# Minibinder design review: an HD superfamily phosphohydrolase

The surface the binder covers combines loops with a stretch of helix, and displays aromatic and aliphatic side chains alongside several arginines. It belongs to a predicted metal-dependent phosphohydrolase of the HD superfamily, from Pseudomonadota.

Target sequence: MKARPLTDNALPDARVSADLRYWEATWAGLGVTTAPRQAFDQLRQRYDEPHRAYHTREHLEHCLSLLAGARSQCEHPDEVALALWFHDAIYEPLRSGNEAASADWLVEVARTAGVAETSIARMHALVMATRHDAPVQRHDESILVDIDLAILGAAPERFDAYEAQIRREYRWAPGPIYKAGRARILQAFLDRPAIYVTAMFHRRFEQAARANIARSLARLQR

Starting minibinder, 65 residues: MSLREFLSSGGRGEVEKIIEMLVKFFRHFNFPFDTFVKYAQQYLSKYFDADDEDLREYLKERLGE

In silico complex, binder last:
């Protein structure tokens, strides 16, 4: 039997596991010594739902890993972490209100756990920011939104896999209407003066994201 | 066969499913209304005359307009 490496935790910039220890540490950072176990188990079941191809535990872990590199930039990093846990908790393709339902669930769990109402209000706004339908009002919202969009700036192979994963989540959709709808969403990102609003994420991801989107648009229009 | 005639003939369930799906796409992808009508005509044409002006009024009604 081979011994484990000298460190069991990820190095700085390494992947984060969305496990019970991370969950407990997040709640401890919010002042809650007994993390809500039922919510953890329910979230795990949600991220295992068979209709999910991209919006899985892998996506959550990617977001939490990016947060690890951005924690010193956050006013309330554990609020951002908890908002990330919940931001895709309710996810059904083409359902309106996924983000609002996810935010409401976070609020219910946090209020029951005794989190301060001001912290709850900030976390609700964090999850609502993932709708992308209004300007963000706080710095932590900008960080969270940029984290959620970081996949657009991934290496080309990962971005192409992401596009295939999104197509699988819409697999019942007719090809021509899916292509037209997807192209509209991707074009809207290109039409922005900047996809990423924080300097850290803009420097890292903006050029790659625009290249990835342009390549996908060309493929969708064929 | 017109939209009204088809709905009266008992084919309503299949057409309603297709239209429900198309409404979800329209809202999700924010298509212009004329584009939505074009896709509806394309996918419903095997059931009834897709050029029927009644289709436009029906789709507006389904959007709650």
């Amino acid at each position: 039997m081979k011994a484990r490496p000298l460190t069991d935790n990820a190095l700085p910039d390494a992947r984060v596991s969305a496990d019970l220890r991370y969950w407990e540490a997040t709640w401890a950072g919010l002042g809650v010594t007994t993390a809500p176990r039922q919510a953890f188990d329910q979230l795990r079941q949600r991220y295992d739902e068979p209709h999910r191809a991209y919006h899985t535990r892998e996506h959550l872990e990617h977001c939490l890993s990016l947060l690890a590199g951005a924690r010193s930039q956050c006013e309330h990093p554990d609020e951002v972490a908890l908002a990330l846990w919940f931001h895709d908790a309710i996810y059904e393709p083409l359902r309106s209100g996924n983000e609002a339902a996810s935010a409401d669930w976070l609020v219910e769990v946090a209020r029951t756990a005794g989190v301060a109402e001001t912290s709850i209000a900030r976390m609700h706004a964090l999850v609502m920011a993932t709708r992308h339908d209004a300007p963000v009002q706080r710095h932590d919202e900008s960080i969270l939104v940029d984290i959620d969009l970081a996949i657009l700036g991934a290496a080309p192979e990962r971005f192409d896999a992401y596009e295939a994963q999104i197509r699988r989540e819409y697999r019942w959709a007719p090809g021509p209407i899916y292509k037209a709808g997807r192209a509209r969403i991707l074009q809207a990102f290109l039409d922005r003066p900047a996809i990423y609003v924080t300097a850290m994420f803009h420097r890292r991801f903006e050029q790659a994201a625009r290249a990835n989107i342009a390549r996908s648009l060309a493929r969708l229009q064929r | 066969m017109s939209l009204r005639e088809f709905l009266s003939s008992g084919g309503r369930g299949e057409v309603e499913k297709i239209i429900e799906m198309l409404v979800k796409f329209f809202r999700h992808f924010n298509f212009p209304f004329d584009t939505f009508v074009k896709y509806a005509q394309q996918y419903l044409s095997k059931y009834f005359d897709a050029d029927d002006e009644d289709l436009r009024e029906y789709l507006k009604e389904r959007l709650g307009e």

Every verdict on binding here, like every structure, comes from computation rather than measurement. Each step alters the working design, the best so far, and is compared with it. At the outset, the model cannot place the binder reliably on the target.

## 1. F29->M

If F29->M in the binder's second helix is tested, it should come out behind the starting design. Neither version has a dependable placement, so contacts cannot explain the difference. F29 stays.

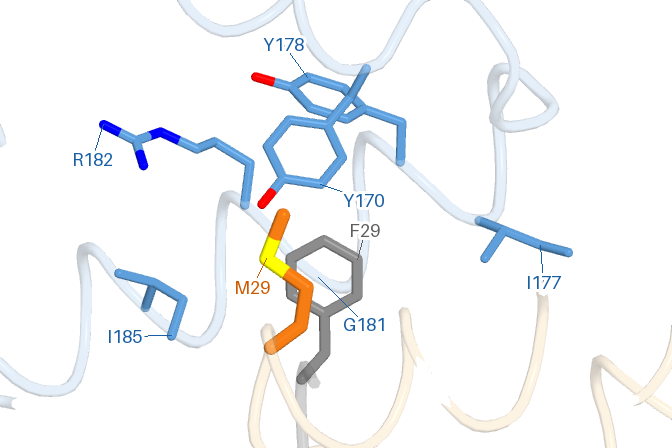
F29->M, with the old side chain gray, the new one orange, and target residues including Y178, G181 and I185 blue. Dashes in these pictures mark polar contacts in a single prediction; the text follows the consensus of the predictions, so the two can differ.

## 2. F25->L

The model suggests that F25->L, also in the second helix, leaves affinity far higher than before. The binder now settles into a defined position, with L25 against target W172, A173 and I177. Leucine is still hydrophobic but smaller than phenylalanine, and probably fits where a rigid ring keeps the helix from seating. L25 enters the working design.

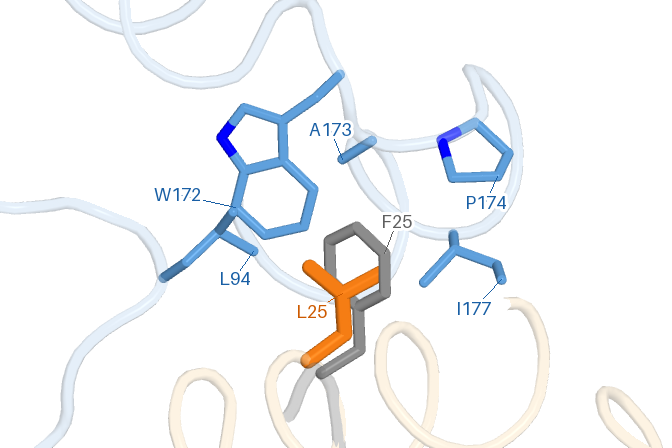
F25->L beside target W172, A173, P174 and I177.

## 3. L25->Y and F29->M

With L25->Y and F29->M in place, predicted binding falls sharply. In the working design, L25 meets the target patch around W172, while F29 rests against target Y178, G181 and I185 and makes a backbone hydrogen bond to R184. The variant has no reliable placement, and this step alone cannot divide the blame. Neither substitution is kept.

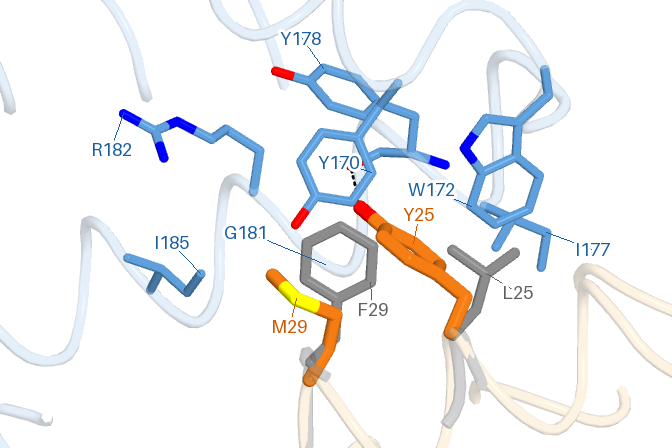
L25->Y and F29->M among target W172, I177, Y178, G181 and I185.

## 4. F29->M

If F29->M is tested alone, now with L25 present, it should come out far behind the working design. This substitution is enough to leave the binder's position uncertain. Target G181 has no side chain, and a flat ring probably covers the resulting hollow between Y178 and I185 better than a flexible methionine. F29 is retained.

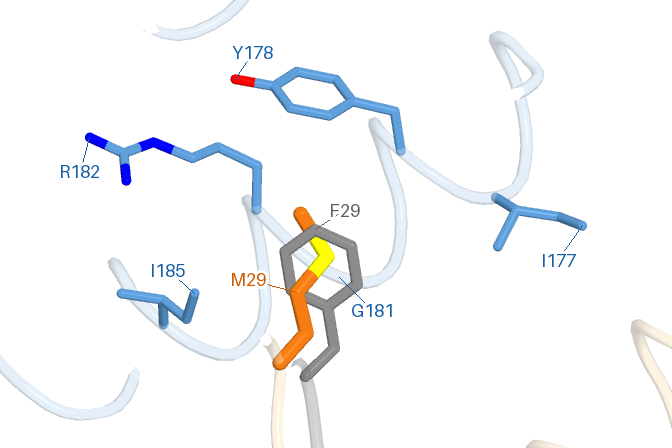
F29->M facing target Y178, G181 and I185.

## 5. M21->F

The model suggests that M21->F, in the second helix, leaves affinity much lower than before. Both side chains lie against target W172 and P174, so the contacts do not explain the loss. Methionine may adapt to this loop in a way a ring cannot. M21 stays.

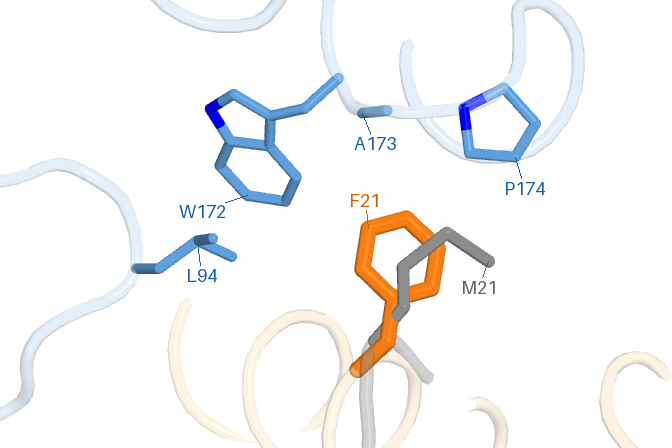
M21->F near target L94, W172 and P174.

## 6. K24->I

With K24->I in place in the second helix, predicted binding rises. Lysine touches only target L94, whereas isoleucine also reaches R95 and W172, linking two target loops. The gain may reflect wider nonpolar contact, removal of a positive charge near R95, or both. I24 is carried forward.

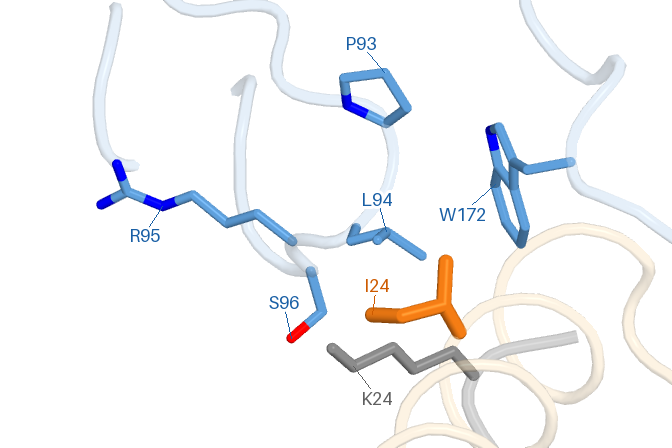
K24->I beside target L94, R95 and W172.

## 7. M21->L and Y39->H

If M21->L and Y39->H are tested together, they should come out behind the working design. L21 keeps target W172 but loses P174. In the binder's third helix, H39 meets target I177 as tyrosine does, but nearby Y43 loses its contact with I177. Either shorter side chain could be responsible, and both are dropped.

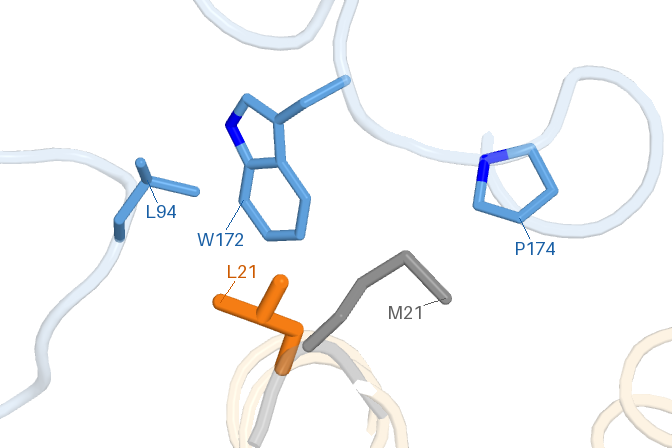
M21->L with target L94, W172 and P174.

## 8. L22->S

The model suggests that L22->S leaves affinity far lower than before. L22, in the second helix, only grazes target I177. Serine makes no lasting target contact, and binder M21 loses target P174. So large a penalty from so marginal a contact hints that leucine supports the binder's own fold or positions its neighbours, which a small polar residue would do poorly. L22 remains.

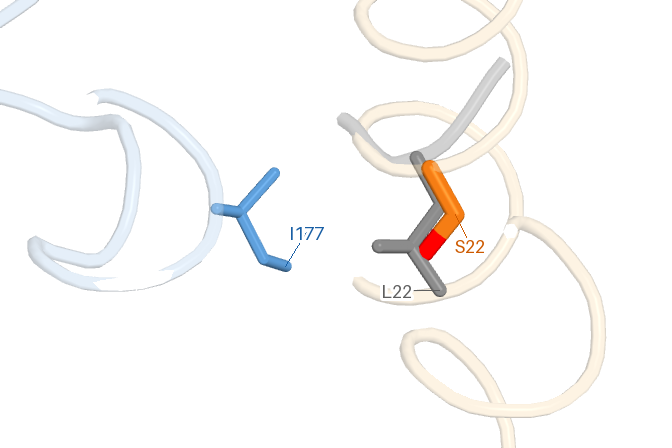
L22->S near target I177.

## 9. L25->Y

With L25->Y alone in place, predicted binding drops steeply. Leucine's fit against target W172, A173 and I177 gives way to an unresolved placement, even with binder F29 intact. Tyrosine and phenylalanine both fare badly here, which points to the ring's bulk more than the hydroxyl. The working design keeps L25.

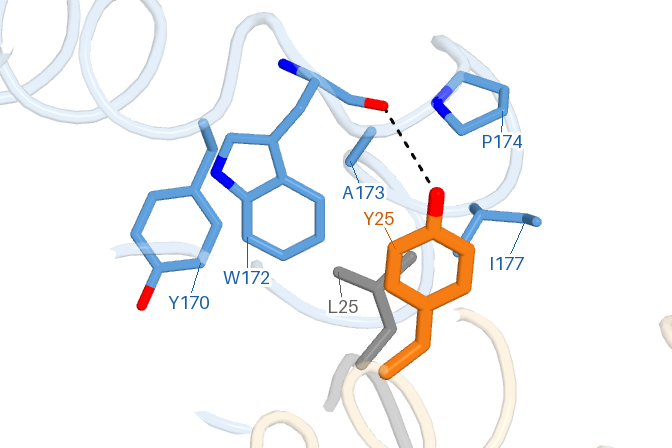
L25->Y among target Y170, W172, A173 and I177.

## 10. F31->D

If F31->D, in the loop after the second helix, is tested, it should trail the working design by a wide margin. F31 covers target I177, A180, G181 and R184, whereas aspartate keeps only R184, forming a salt bridge. Binder F29 gains target I177 but loses its backbone hydrogen bond to R184. The charge pair apparently cannot repay the lost hydrophobic cover, and F31 stays.

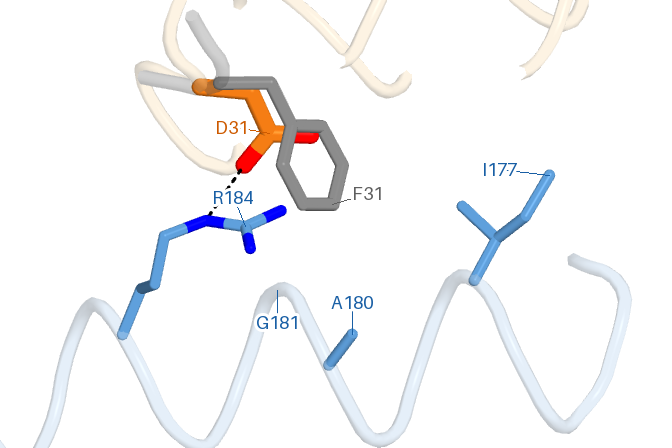
F31->D facing target I177, A180, G181 and R184.

## 11. I24->L

The model suggests that I24->L leaves affinity about where it was. Leucine holds target L94 and R95 but gives up W172, which implies that this position need not reach the tryptophan. I24 stays in the working design.

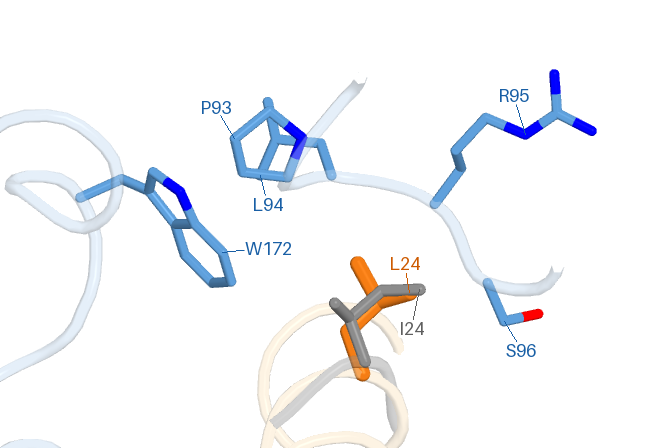
I24->L beside target L94, R95 and W172.

## 12. I24->W

With I24->W in place, predicted binding stays roughly level. Tryptophan keeps target L94 and W172, adds Y170, and trades packing against R95 for hydrogen bonds to the backbone of L94 and R95. Elsewhere, binder M21 gains target L94, binder Y39 gains P176 and A180, and binder Y43 loses I177. The added contacts bring no clear benefit, perhaps because accommodating the large ring has its own cost. I24 is retained.

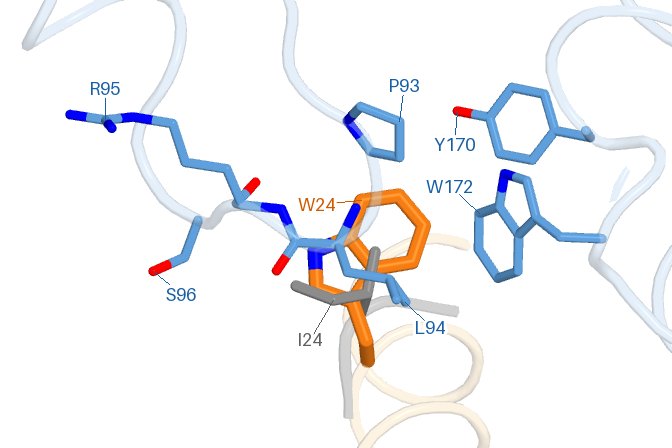
I24->W among target L94, R95, Y170 and W172.

## 13. I18->Y and H28->K

If I18->Y and H28->K, both in the second helix, are tested together, they should come out ahead of the working design. I18 has no stable target contact, while Y18 brushes target P174 and I177. H28 touches target Y170 and hydrogen-bonds to it. K28 lies along Y170 and W172 and bonds instead to the backbone of R95. Binder F29 also gains target Y170, and binder Y43 loses P174 and I177.

Lysine plausibly suits this spot because its carbon chain can lie on aromatic rings while its amine reaches a backbone carbonyl. Neither substitution is tried alone, however, so the credit belongs to the pair. Both are carried forward.

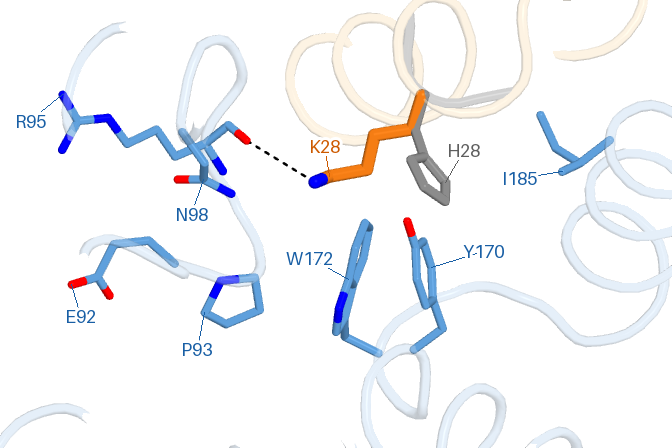
H28->K with target R95, Y170 and W172.

## 14. L25->Y and Y39->H

The model suggests that L25->Y with Y39->H leaves affinity far lower than before. In the working design, L25 now sits against target Y170, W172 and A173, and Y39 against I177. The variant cannot be placed with confidence. Step 9 suggests that Y25 could account for this, leaving the effect of H39 unknown. Neither is kept.

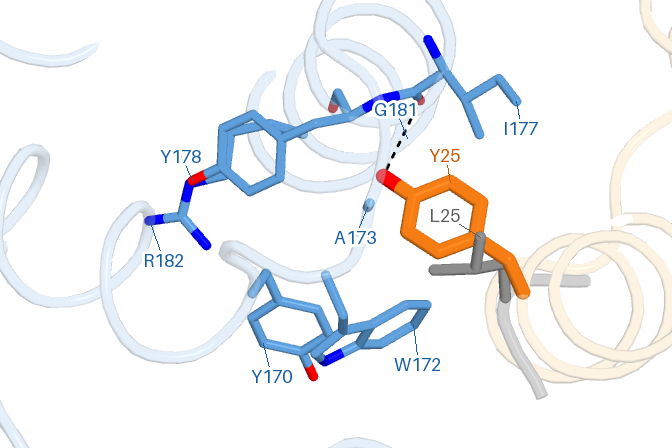
L25->Y near target Y170, W172, A173 and Y178.

## 15. L25->Y

With only L25->Y in place, predicted binding again falls sharply. The defined fit against target Y170, W172 and A173 disappears without any change to binder Y39. The presence of Y18 and K28 in the binder does not appear to make room for a ring, and L25 stays.

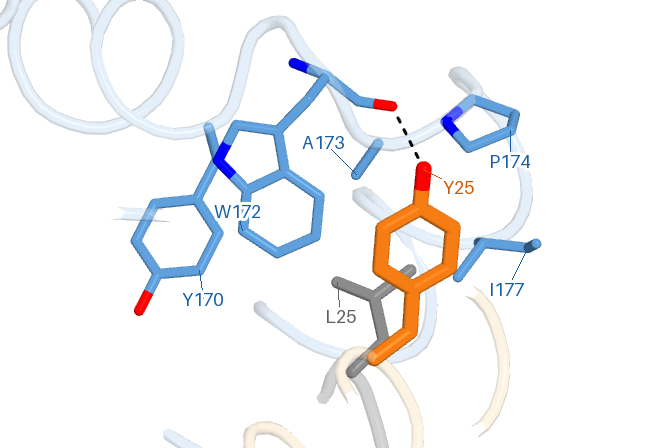
L25->Y beside target Y170, W172, A173 and P174.

## 16. L25->Y and F31->L

If L25->Y and F31->L are tested together, they should come out far behind the working design. They alter both the contact around target W172 and the cover over I177, A180, G181 and R184, and no dependable placement remains. Since Y25 alone has that effect, this says little about leucine at position 31. Both are discarded.

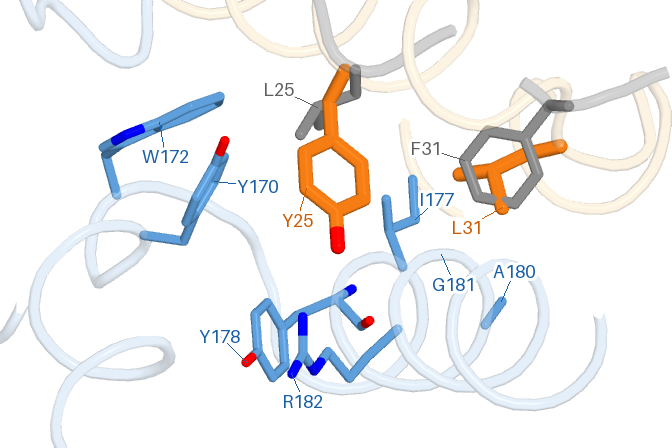
L25->Y and F31->L among target Y170, W172, I177, A180 and G181.

## The resulting design

The best design overall is that of step 13, carrying I18->Y, K24->I, F25->L and H28->K. It is predicted to bind far better than the start, through a confidently modelled interface.

Final sequence: MSLREFLSSGGRGEVEKYIEMLVILFRKFNFPFDTFVKYAQQYLSKYFDADDEDLREYLKERLGE

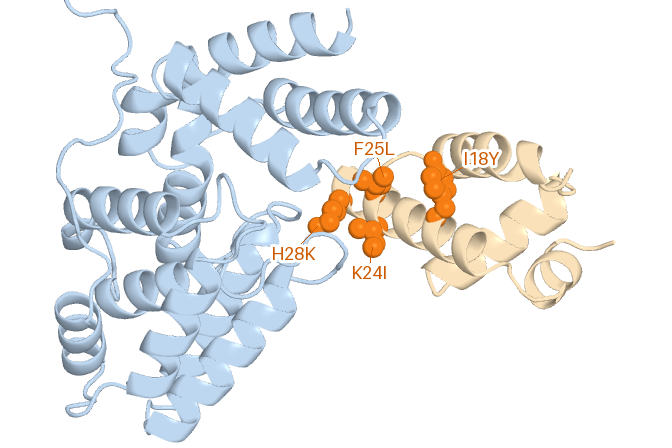
The whole final complex, with the target pale blue, the binder pale orange, and side chains that differ from the start as orange spheres.

## What this target wants

The predictions favor a mostly hydrophobic face on the binder's second helix and the following loop. Around target W172, they prefer non-aromatic side chains at two positions: leucine at 25 and methionine at 21. Over the target helix around G181, they favor phenylalanine at 29 and 31. Backbone hydrogen bonds from binder F29 and N30 hold target R184, with binder P32 alongside, and binder Y39 rests on target I177.

Position 24 is more tolerant: isoleucine improves on lysine, and leucine or tryptophan does about as well as isoleucine. Y18 and K28 are favored as a pair, and L22 is worth keeping despite its minimal contact with the target.

The predictions argue against aromatic rings at 25, phenylalanine at 21, methionine at 29, serine at 22, and trading the hydrophobic cover of F31 for a salt bridge.